# Reshaping an antibody against YhbY, swap by swap

An arginine sits on a helix near the N-terminus of YhbY, an RNA-binding protein from Coxiellaceae, and our starting antibody Fv surrounds it with acidic side chains and backbone hydrogen bonds. Every structure and binding outcome here is computed, and none is measured.

Target sequence: MMLTRSFQKTLIAKAHSLKPVVQLGQNGLTPAVHDEIDVQLLKHELIKIKLNVQDKEAFEELVRLIPEKHQAFCIQSIGRTIVLYKENPNLRK

Starting antibody: VH: QVHLEESGGGLVKPGGSLRLSCVASGFRFYGYAMSWIRQAPGKGLEWLSYISGFSTYISNADSMKGRFTISRDNARSSLYLQVHSLRVEDTAVYYCAREPNNYDLYSMIFAHWGQGTLVTVSS VL: QSALTQPPSASGTPGQRVTISCSGSSSTIEEGDAHWYQQLPGTAPKLLIYSDDERESGVPDRFSGSRSGTSASLAISGLRSEDEADYYCAAVDVSSESLVFGTGTKVTVL

Numbering runs sequentially along each chain. The arginine, target R5, pairs with light-chain D33 and D52, while the heavy-chain loops face a second target helix bearing E61, R64, L65 and E68. Each mutant is built on, and compared with, the best design so far, called the template.

## 1. Heavy-chain R28Y and L105I

For the R28Y/L105I mutant, predicted affinity falls sharply. In the template, heavy-chain R28 forms a salt bridge with target E61, and L105 rests on target P67. Tyrosine cannot replace that charge, but the mutant has no reliable modelled pose, so the cause is uncertain.

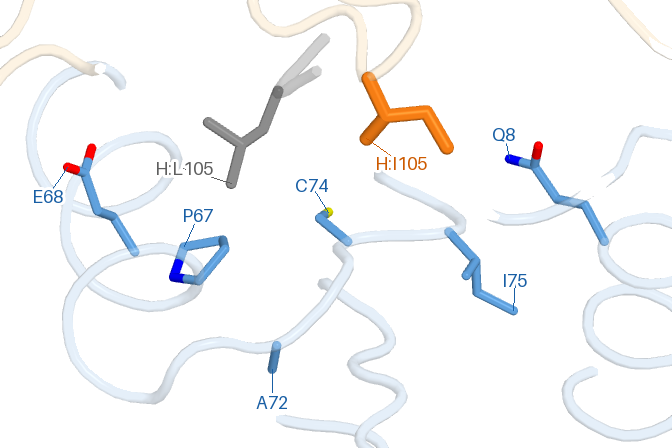
Heavy-chain L105I is overlaid on the earlier pose, with the old side chain gray, the new one orange, and target residues, including P67 and C74, blue. Only one of the repeated predictions is pictured each time, with dashes for its possible hydrogen bonds; some don't hold up in repeat predictions, and the text doesn't count them.

## 2. Heavy-chain G31A, Y57K and D104Y

Predicted affinity after G31A, Y57K and D104Y: improved. In CDR-H3, D104 has no stable partner, whereas Y104 lies against target V63 and C74. Heavy-chain A31 and K57 only graze the target. Elsewhere, heavy-chain Y30 gains a hydrogen bond to target E61, and heavy-chain E99 and P100 engage target R64. The added packing and bonds plausibly help, though no single swap can be credited. This becomes the template.

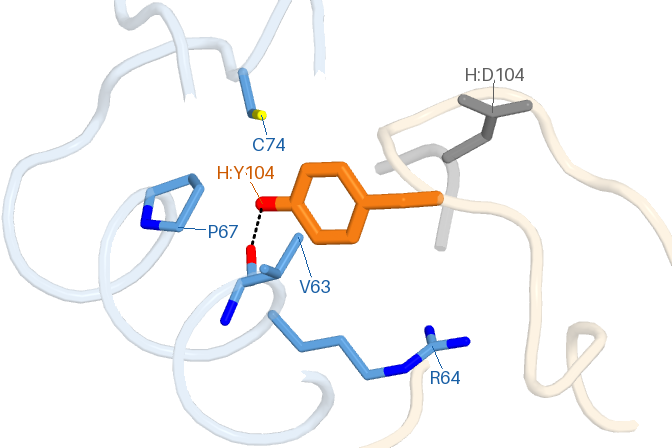
Heavy-chain D104Y appears with target V63, R64, P67 and C74.

## 3. Heavy-chain G53L and L105A

The G53L/L105A mutant's predicted affinity increases. In CDR-H2, G53 offers only a backbone hydrogen bond to target E68, while leucine covers target R64, L65 and E68. Heavy-chain 105, now smaller, moves from target P67 to L3. The new packing may outweigh the loss of backbone bonds to E68 and of the heavy-chain E99 salt bridge. Both swaps are kept.

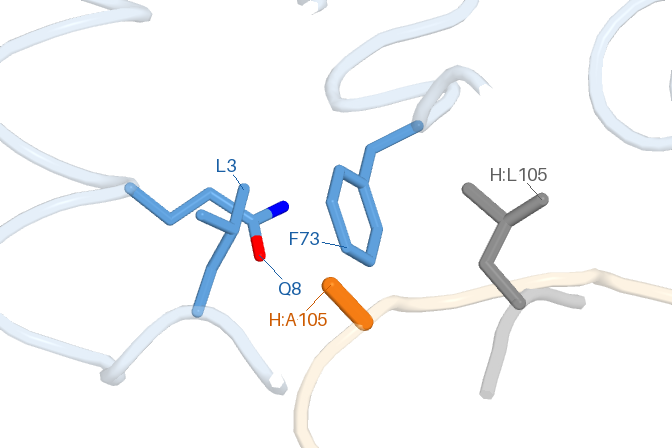
Heavy-chain L105A appears with target L3, Q8 and F73, the old binder overlaid on the new pose.

## 4. Heavy-chain S52G and Y106W, light-chain E97D

For the S52G/Y106W/E97D mutant, predicted affinity falls relative to the template. Glycine removes the hydroxyl that bonds to target E68. Heavy-chain Y106 leans on target R5 and Q8, but tryptophan merely brushes M2 and F73. Light-chain D97 preserves the contacts with target M1 and M2, so the heavy-chain swaps are the likelier causes.

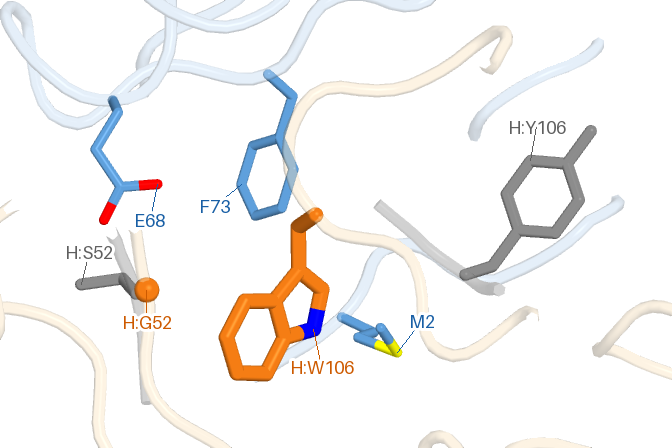
Heavy-chain Y106W and S52G appear with target M2, E68 and F73, the old binder overlaid on the new pose.

## 5. Heavy-chain Y103M, light-chain I29P and E30K

Computed affinity after Y103M, I29P and E30K: greatly reduced. Heavy-chain 103 leaves target P67, and light-chain positions 29 to 31 lose hydrogen bonds to target R5. Proline restricts the backbone and lysine brings positive charge near an arginine, so either could unsettle CDR-L1.

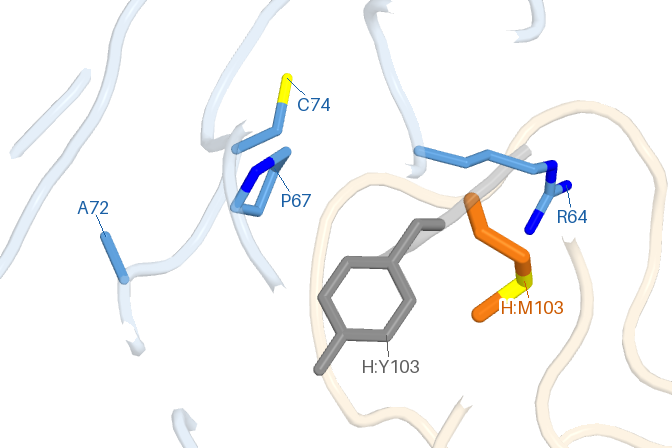
Heavy-chain Y103M appears with target R64, P67, A72 and C74.

## 6. Heavy-chain S55R and T56Y

The S55R/T56Y mutant's modelled affinity decreases. Heavy-chain 55 hardly reaches target E68 with either side chain. Tyrosine at 56 still touches E68 but lacks threonine's hydrogen bond, and heavy-chain F54 slips off target K69. This loop may accommodate the extra bulk poorly.

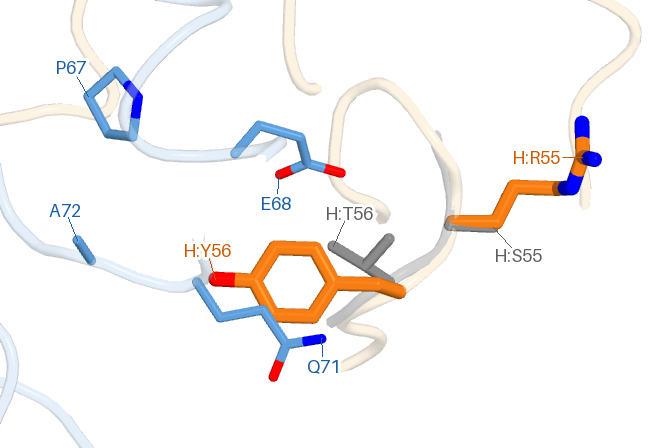
Heavy-chain T56Y and S55R appear with target P67, E68, Q71 and A72.

## 7. Heavy-chain L53I and Y106W

For the L53I/Y106W mutant, expected affinity falls. Isoleucine stays against target R64 and L65, and its loop gains backbone bonds to target E68. Tryptophan again gives up target R5 and Q8. The repetition suggests that its larger ring fits poorly, although Y106W is not tested alone.

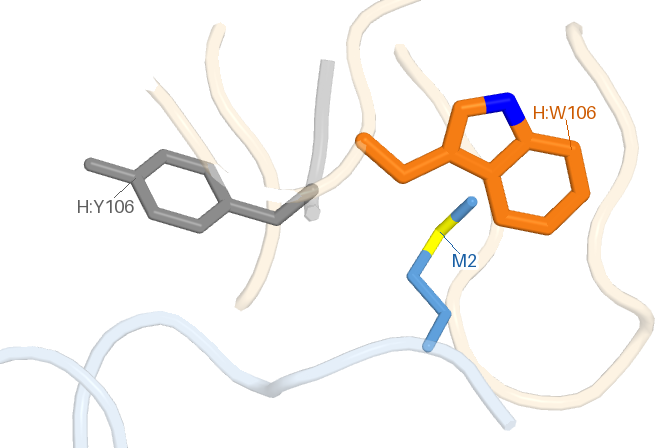
Heavy-chain Y106W appears with target M2, the old binder overlaid on the new pose.

## 8. Heavy-chain A31G and Y106P, light-chain G32D

Predicted affinity after A31G, Y106P and G32D: greatly reduced. In the current template, the backbones of heavy-chain A31 and light-chain G32 bond to target R64 and R5 respectively, and heavy-chain Y106 also meets R5. Adding proline or replacing glycine could distort these loops, but there is no dependable pose to confirm it.

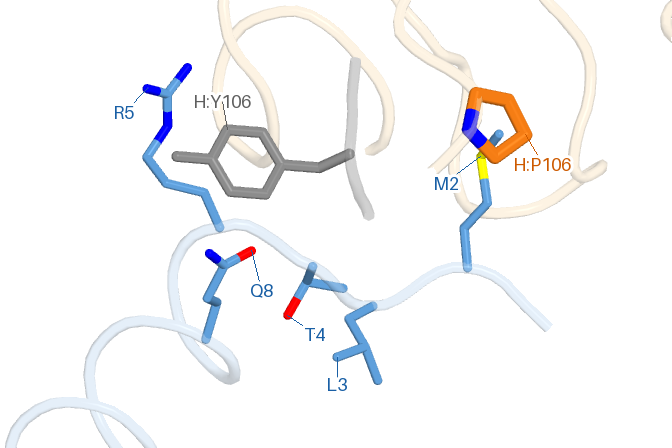
Heavy-chain Y106P is overlaid on the earlier pose near target M2, L3, T4, R5 and Q8.

## 9. Heavy-chain S52H and Y104L

The S52H/Y104L mutant's computed affinity decreases steeply. The swapped residues' own contacts do not explain this: histidine keeps the bond to target E68, and leucine meets target C74 and Q76, where tyrosine now only skims C74. The cost may be indirect, since heavy-chain F54 and T56 lose contacts with E68 and light-chain I29 loses its bond to target R5.

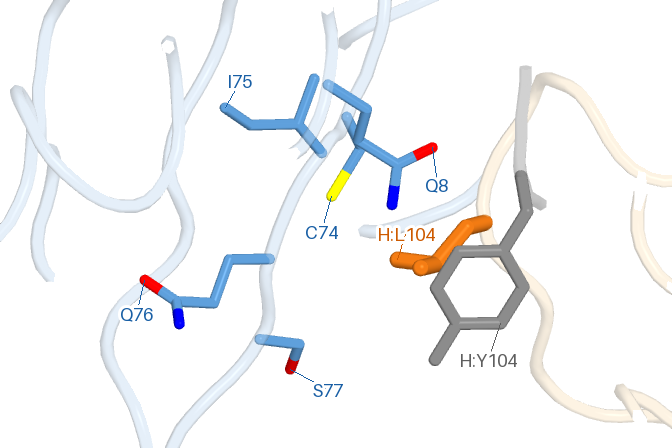
Heavy-chain Y104L appears with target Q8, C74, I75, Q76 and S77.

## 10. Heavy-chain A31M and Y106N

For the A31M/Y106N mutant, predicted affinity rises. Methionine trades alanine's backbone bond to target R64 for packing along E61 and R64, whose carbon stems can suit a flexible nonpolar neighbor. Asparagine leaves target R5 and Q8 for M2 and L3, hydrogen-bonding to the L3 backbone. Heavy-chain E99 also regains its salt bridge to R64, and heavy-chain N102 adds a backbone bond there. Either swap may be responsible, and both enter the template.

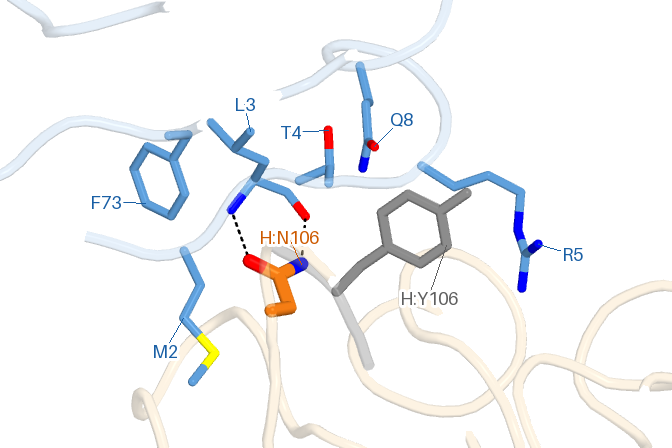
Heavy-chain Y106N appears with target residues including M2, L3, R5 and Q8.

## 11. Heavy-chain T56R and Y103T, light-chain E56P

Modelled affinity after T56R, Y103T and E56P: reduced. Heavy-chain Y103 spans target V63, R64, P67 and C74 and bonds to the C74 backbone. The shorter threonine scarcely reaches R64, probably the main loss. Heavy-chain R56 still contacts target E68, and light-chain 56 has no lasting contact either way.

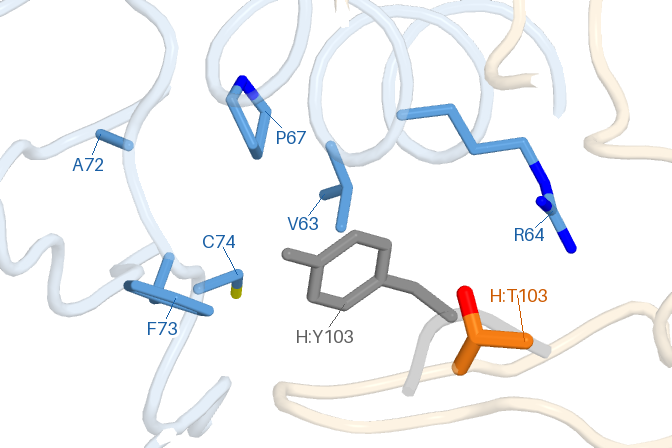
Heavy-chain Y103T appears with target residues including V63, R64, P67 and C74.

## 12. Heavy-chain R28K and T56R

The R28K/T56R mutant's predicted affinity decreases. Lysine moves the salt bridge from target E61 to E57, and heavy-chain 56 loses its hydrogen bond to target E68. Heavy-chain N102 and Y103 each lose a bond too. Keeping a charge need not keep its partner, though the swaps' effects cannot be separated.

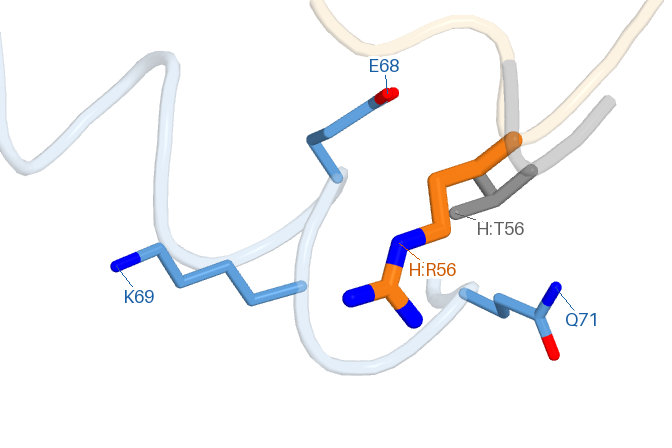
Heavy-chain T56R appears with target E68, K69 and Q71.

## 13. Heavy-chain F54E and T56R, light-chain S98Q

For the F54E/T56R/S98Q mutant, expected affinity stays about level. Glutamate gives up phenylalanine's contact with target L65 but forms a salt bridge with target K69. Both new heavy-chain residues bond to target E68 through their backbones, yet each sits near a like charge, E54 by E68 and R56 by K69. Light-chain 98 loses only a faint contact with target M2. Gains and costs may cancel, and the template stays.

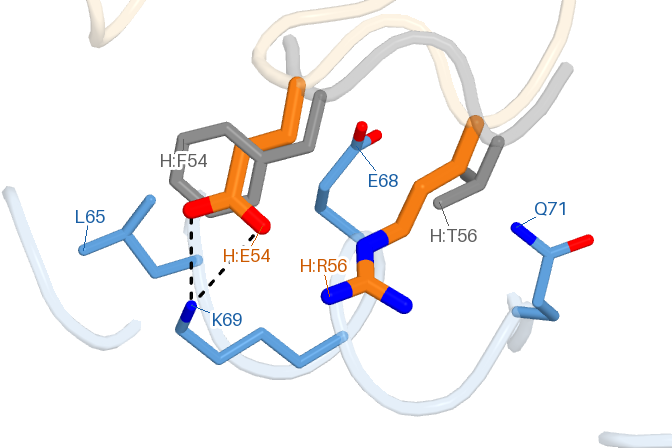
Heavy-chain F54E and T56R appear with target L65, E68, K69 and Q71.

## 14. Heavy-chain M31D, F54W and E99D

Computed affinity after M31D, F54W and E99D: greatly reduced. Heavy-chain D31 pairs with target R64, but sacrifices methionine's packing and sits near the negative target E61. Tryptophan loses target L65 and K69, the shorter heavy-chain D99 no longer reaches R64, and heavy-chain Y30 and Y32 lose contacts too. One new salt bridge apparently cannot repay all this.

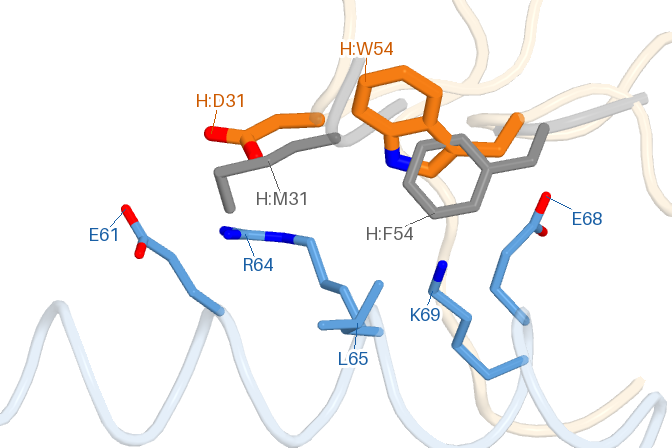
Heavy-chain F54W and M31D appear with target E61, R64, L65, E68 and K69.

## 15. Heavy-chain Y103D and light-chain D33L

The Y103D/D33L mutant's predicted affinity decreases. Aspartate abandons the largely nonpolar patch that tyrosine covers, and leucine cannot keep the light-chain salt bridge to target R5. Heavy-chain E99 also loses its bridge to target R64. Any of these losses could contribute.

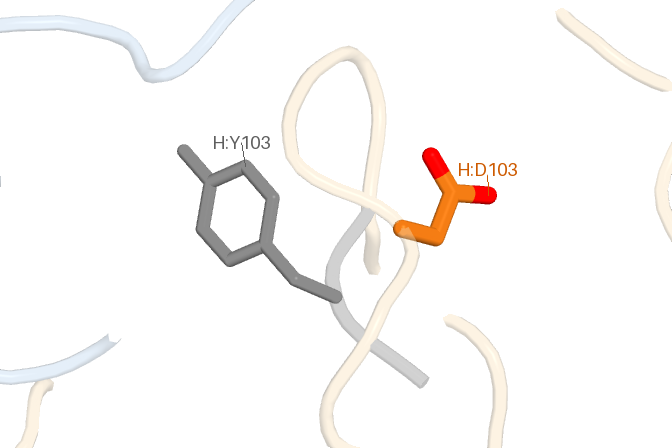
Heavy-chain Y103D appears with the old binder overlaid on the new pose and no target residue close enough to draw.

## What YhbY wants from a binder

The best design is mutant 10: VH: QVHLEESGGGLVKPGGSLRLSCVASGFRFYMYAMSWIRQAPGKGLEWLSYISLFSTKISNADSMKGRFTISRDNARSSLYLQVHSLRVEDTAVYYCAREPNNYYANSMIFAHWGQGTLVTVSS VL: QSALTQPPSASGTPGQRVTISCSGSSSTIEEGDAHWYQQLPGTAPKLLIYSDDERESGVPDRFSGSRSGTSASLAISGLRSEDEADYYCAAVDVSSESLVFGTGTKVTVL

It carries heavy-chain G31M, G53L, Y57K, D104Y, L105A and Y106N, with the light chain unchanged. Its interface is modelled with confidence, and its predicted affinity is far above that of the starting antibody.

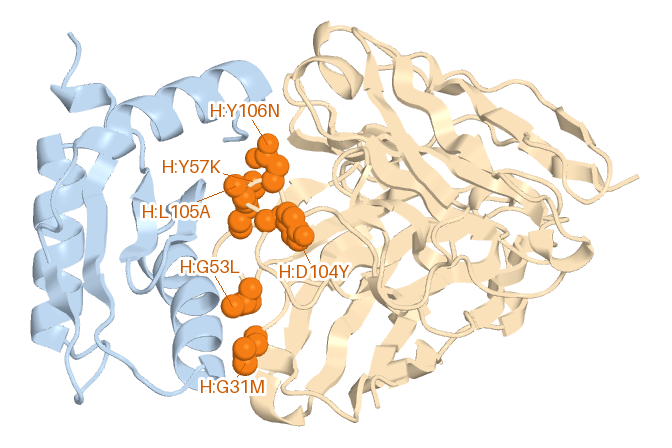
The final complex shows the target in pale blue, the binder in pale orange and the side chains changed from the start as orange spheres.

Because the swaps come in groups, preferences at single positions remain inferences. Along the target helix from E61 to K69, the predictions favor nonpolar packing from heavy-chain M31 and L53, plus a tyrosine at 103 that reaches across to target C74. Polar partners frame this packing: heavy-chain R28 for target E61, the long acid E99 for target R64, and the small hydroxyl residues S52 and T56 for target E68. Heavy-chain 54 and 56 allow some variation, since a glutamate and arginine introduced together are tolerated.

At the target's N-terminus, the predictions favor compact heavy-chain residues, alanine at 105 and asparagine at 106. They also favor an undisturbed CDR-L1 backbone, with light-chain D33 and D52 holding target R5.

They argue against tryptophan at heavy-chain 106, removing the ring at heavy-chain 103, prolines in place of residues that meet target R5, and new charges that cost the packing around target E61 and R64.